A glutamate sits in a loop of peptide deformylase from Ditrysia, offering a negative charge amid a patch of aromatic rings and prolines. This enzyme is our target, and the binder is a 125-residue nanobody.

Target sequence: MGVTRRFLNWYGRLGPSHGKTSPPYEHVVQVGDPTLRKVSEVVPVDRIKSNDVQNVIKKLQYVLNKYGSVGMSAPQIGVNMRIFVMQHTPKQISYNSKEIIKSRGLSAVPFTVFINPKLKVIDYIKVVHTEGCESIQGYLADVPRYREVEVTGYNSEGESTSRIFKDWAARIAQHEIDHLDGKLYIDIMDRKTFTCTCWEEVNLSKGKLVIPFHPE

Starting nanobody: QVQLVESGGGLVQAGGSLRLSCAASGFTAGIQGMAWFRRAPGKEREFVAAILSYRGTTYYADSVKGRFTISRDHAKNTVSLQMNSLRPEDTAVYYCAATNYFSWFLPNEKILGYWGQGTRVTVSA

That glutamate is the target's E134. Numbering runs sequentially along each chain rather than by an antibody scheme. Mutated residues always belong to the nanobody, and the partners they touch belong to the target. Every structure and binding outcome here is a prediction, with no experimental measurement behind it. Each mutant is compared with the parent sequence, meaning the best design so far.

Q: In the starting design, Y54 rests against L140, T195 and T197, R55 has no steady partner, and F105 touches V70. Y101 lies against Y67 and F213 through P215, hydrogen bonding to E134 and Q137. Does binding survive Y54S, R55H, Y101H and F105Y intact?

A: No, it is predicted to weaken. S54 bonds to the T197 backbone, H55 picks up L140, and Y105 meets Q92. H101 keeps the hydrogen bonds but loses F213. Reduced aromatic packing may be the cost, though no single mutation can be blamed.

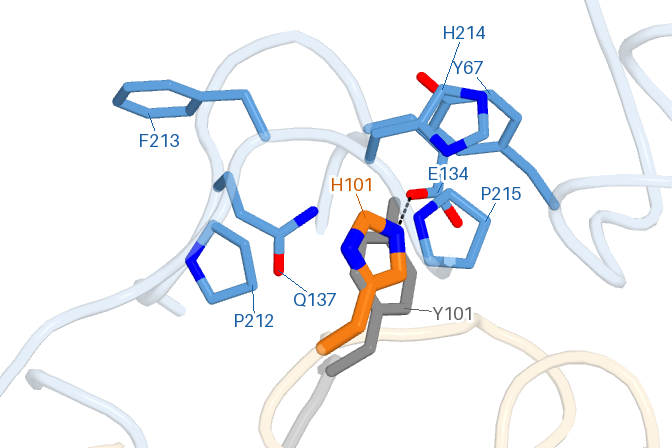
Y101H near target Y67, E134, Q137 and F213, with the old side chain gray, the new one orange and target residues blue. In every panel, a dashed line is a polar contact in that particular model; only those that persist from model to model count as bonds in the text.

Q: F105 leans on V70. Is F105N alone an upgrade or a downgrade?

A: Neither; the prediction is a sideways move. N105 still touches V70 and adds a hydrogen bond to the G68 backbone, which perhaps offsets losing the ring. The parent sequence stays.

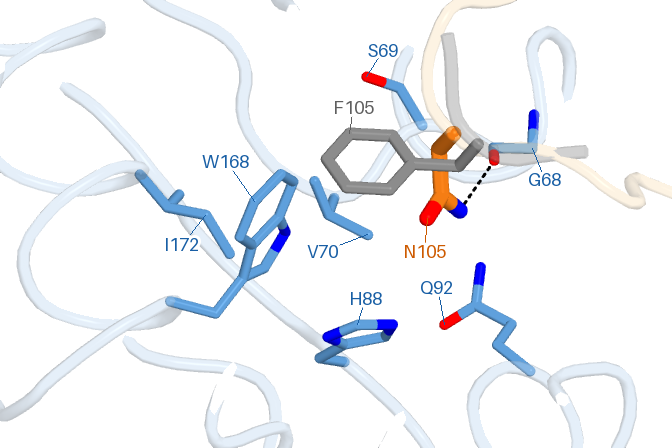
F105N with target G68, S69, V70 and Q92.

Q: S103 only grazes G68 and E134. How does S103N alter the interaction?

A: It leaves predicted binding about the same and is not kept. N103 hydrogen bonds to E134 and the backbones of Y67 and G68. Polar groups must give up water to pair with each other, so these bonds may bring little net gain.

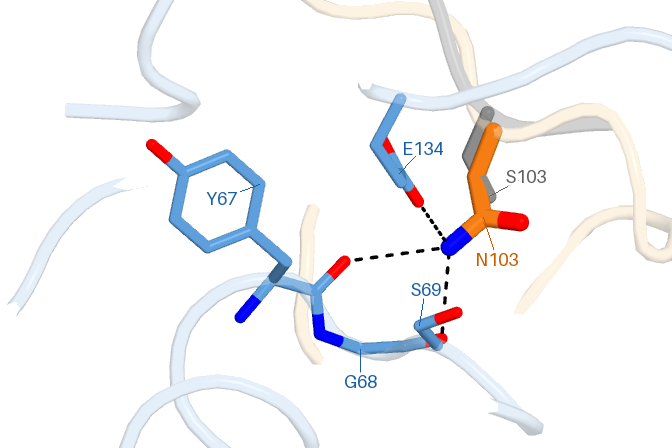
S103N with target Y67, G68, S69 and E134.

Q: N100 sits against P212. How does the N100F mutant bind compared with the parent sequence?

A: It is expected to bind about equally well, so the parent stands. F100 also touches P212, and nearby binder residues both gain and lose contacts. The larger ring apparently finds nothing more to hold.

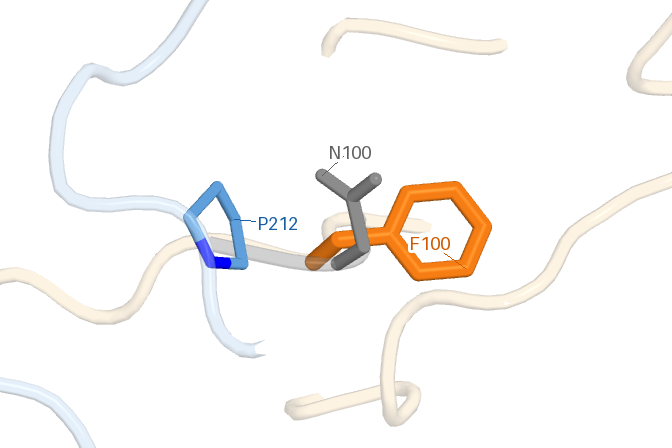
N100F beside target P212.

Q: P107 rests on Y95, in a target helix. Would P107Y make the binder better?

A: Probably, yes: predicted binding improves, and this becomes the parent sequence. Y107 reaches Q92 as well as Y95. The binder's Y59, Y60 and K65 also gain contacts with target S94 or Y95, while its G30 and W104 lose some elsewhere. A closer fit along the helix seems to outweigh those losses.

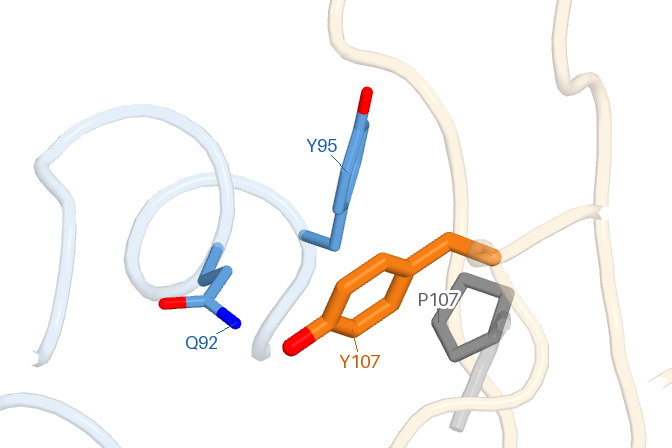
P107Y with target Q92 and Y95, the old binder laid onto the new pose.

Q: Q32 bonds to T197 and touches C198, Y101 bonds to E134 and Q137, Y107 covers Q92 and Y95, and K110 skims K66 and its surroundings. Is binding enhanced by Q32N, Y101R, Y107P and K110N?

A: No, it is predicted to be greatly diminished. The nanobody shifts. N32 keeps the T197 bond, P107 scarcely reaches Y95, and N110 has no steady partner. R101 forms a salt bridge with E134 but gives up Q137 and much of the ring's packing. Loosening several patches together probably explains the drop.

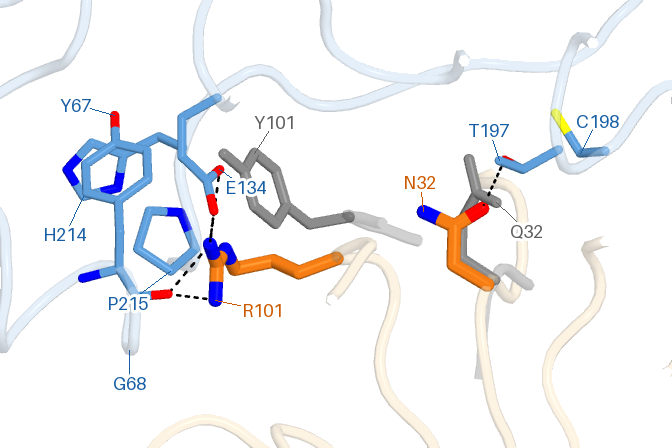
Y101R and Q32N with target Y67, E134, T197, C198 and P215.

Q: In the parent sequence, F105 lies across G68, S69 and V70, while K110 merely brushes the target. Does binding survive F105N and K110S intact?

A: Yes, and it is predicted to improve, so both mutations carry forward. N105 hydrogen bonds to the G68 backbone and S110 to the K66 backbone. Short polar side chains seem to suit this stretch of accessible main chain. F105N was neutral earlier, which hints at a role for K110S, but that was in a different parent.

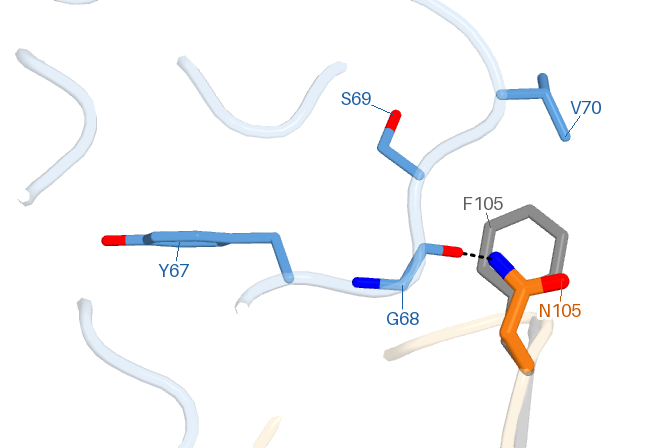
F105N with target Y67, G68, S69 and V70.

Q: Q32 bonds to T197, W104 touches T130 and L140, Y107 holds Q92 and Y95, and N108 bonds to the N65 backbone. Is the mutant with Q32T, W104F, Y107S and N108W an upgrade or a downgrade?

A: A large predicted downgrade. The binder moves, with S107 now against G68 and W108 against Y95. F104 keeps its predecessor's partners and adds W168, but the hydrogen bonds from binder positions 32, 107, 108 and 110 disappear. Their loss may matter more than any new packing.

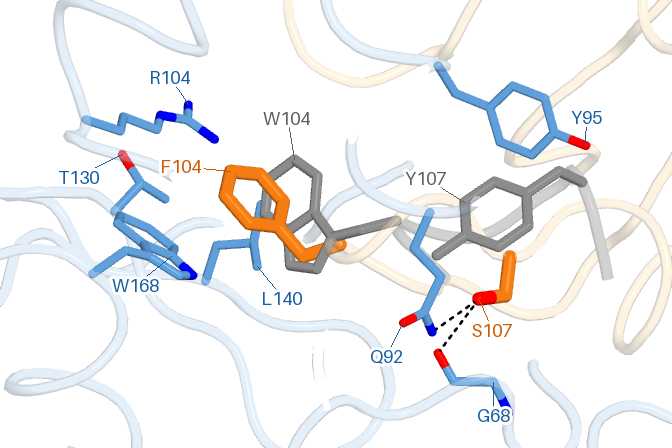
W104F and Y107S with target G68, Q92, Y95, T130, L140 and W168.

Q: T28 has no lasting contact, A29 touches L209, Y54 touches L140, and Y101 bonds to E134 and Q137. How do T28N, A29H, Y54I and Y101D alter the interaction?

A: The computed interaction is greatly diminished. No reliable bound arrangement emerges, so contacts cannot explain it. Repulsion between D101 and target E134 is plausible, but remains a guess.

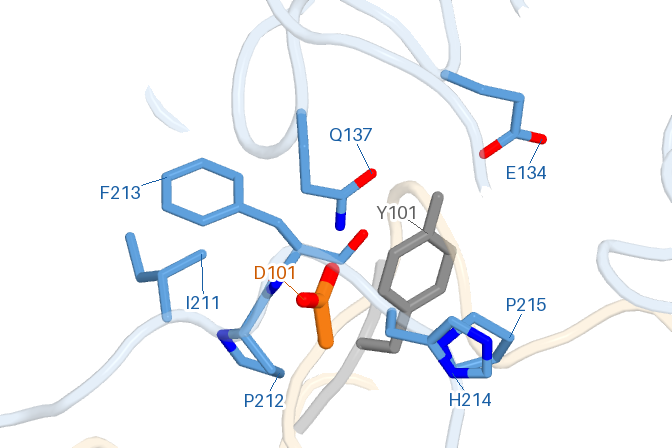
Y101D laid onto the earlier design's pose, with target E134, Q137 and I211 through P215.

Q: Besides its hydrogen bonds, Y101 nestles against Y67, Q137 and P212 through P215. How does Y101R alone bind compared with the parent sequence?

A: It is predicted to bind far more weakly. R101 makes a salt bridge with E134 and keeps Y67 and P215, but loses Q137 and P212 through H214. The nanobody shifts, and its W104 leaves T130 and L140. Matching the charge apparently cannot replace the ring's fit.

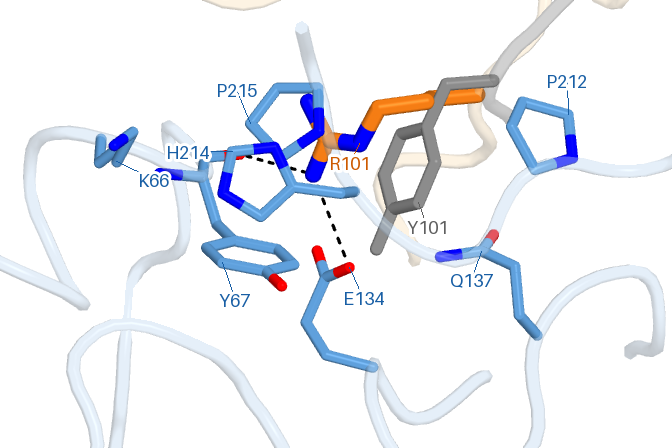
Y101R with target Y67, E134, Q137, P212, H214 and P215.

Q: Y101 supplies both broad packing and hydrogen bonds to E134 and Q137. Would Y101M make the binder better?

A: Probably not; predicted binding looks worse. M101 touches the same packing partners but lacks those hydrogen bonds, and the binder's F102 loses its backbone bond to Q137. This suggests that the pocket needs polar pairing as well as filling.

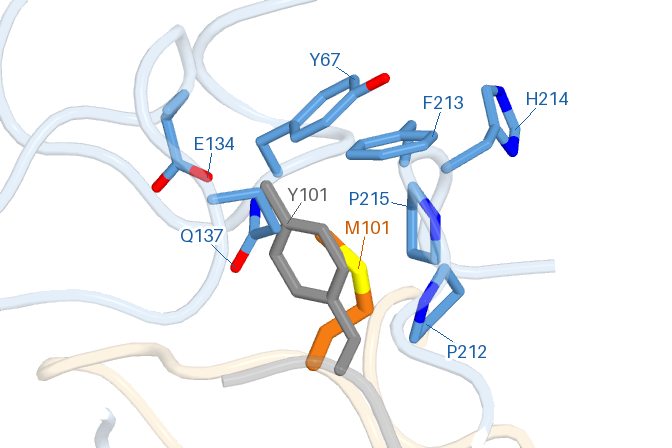
Y101M with target Y67, E134, Q137 and P212 through P215.

Q: Y54 leans on L140, while N108 touches G68 and bonds to the N65 backbone. Is binding enhanced by Y54H and N108S?

A: No, modelled binding falls sharply. H54 keeps L140 and adds T195, but S108 loses the N65 bond and hardly meets G68. The binder changes position, and its N105 loses the bond to G68. Serine may be too short here, although the effects of the two mutations cannot be separated.

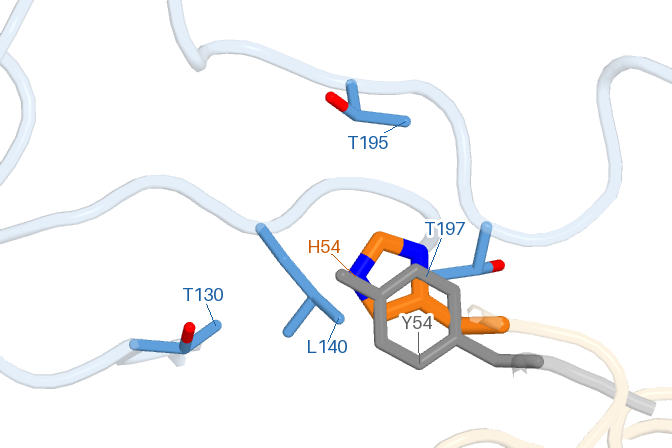
Y54H with target T130, L140, T195 and T197.

Q: A29 touches L209, T57 grazes I100, Y107 holds Q92 and Y95, and G113 has no steady partner. Does binding survive A29S, T57I, Y107S and G113A intact?

A: Yes, and the prediction improves, making this the parent sequence. S29 keeps L209, S107 keeps Y95, I57 makes no lasting contact, and A113 just brushes P215. The binder's N105 now reaches Q92. These modest changes do not clearly explain the gain, but tyrosine at 107 is evidently dispensable in this setting.

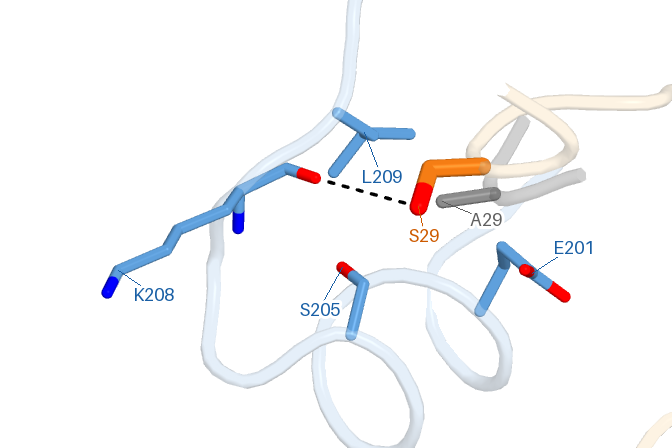
A29S with target E201, S205, K208 and L209.

Q: S29 touches L209, N100 touches P212, S107 touches Y95, and S110 bonds to the K66 backbone. Is the mutant with S29A, N100L, S107Q and S110K an upgrade or a downgrade?

A: A steep downgrade in predicted binding. L100 and Q107 keep the old partners, but A29 slips back from L209 and K110 loses the K66 bond. The binder's N105 and N108 also lose packing against Q92 and G68, respectively. A loosening of this part of CDR3 is a possible cause.

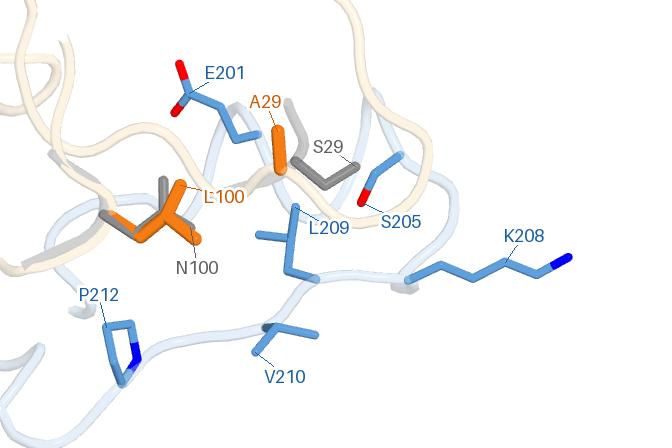
S29A and N100L with target K208, L209, V210 and P212.

The best design overall carries A29S, T57I, F105N, P107S, K110S and G113A, and is predicted to bind far better than the start.

Final nanobody: QVQLVESGGGLVQAGGSLRLSCAASGFTSGIQGMAWFRRAPGKEREFVAAILSYRGITYYADSVKGRFTISRDHAKNTVSLQMNSLRPEDTAVYYCAATNYFSWNLSNESILAYWGQGTRVTVSA

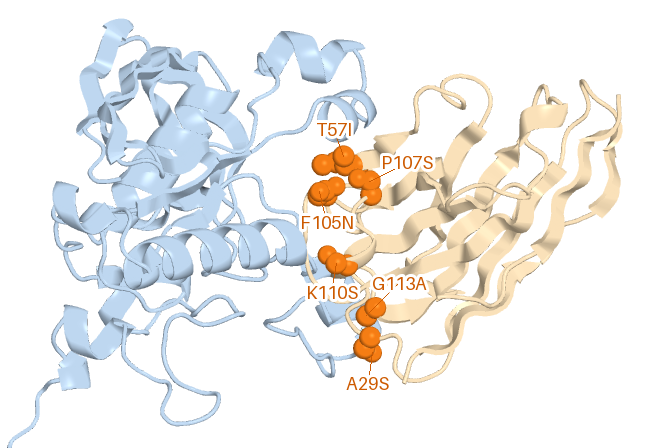
The final complex, with the target pale blue, the binder pale orange and side chains that differ from the start as orange spheres.

So what does this target want? Most clearly, the predictions favor tyrosine at binder position 101, with its ring against Y67 and P212 through P215 and hydrogen bonds to E134 and Q137. They also favor the compact polar set of N105, N108 and S110, which bonds to the target backbone at G68, N65 and K66.

Around that core, the binder's aromatic Y54, F102 and W104 cover L140, and Q32 bonds to T197. Its F47, Y59 and Y60 gather around target Y95, joined by position 107, where tyrosine or serine can serve depending on the surrounding sequence.

The predictions argue against trading Y101 for a charged or purely hydrophobic side chain, and against combinations that break the bonds from positions 108 and 110 to the target backbone. An extra hydrogen bond or a bigger ring does not by itself guarantee better predicted binding.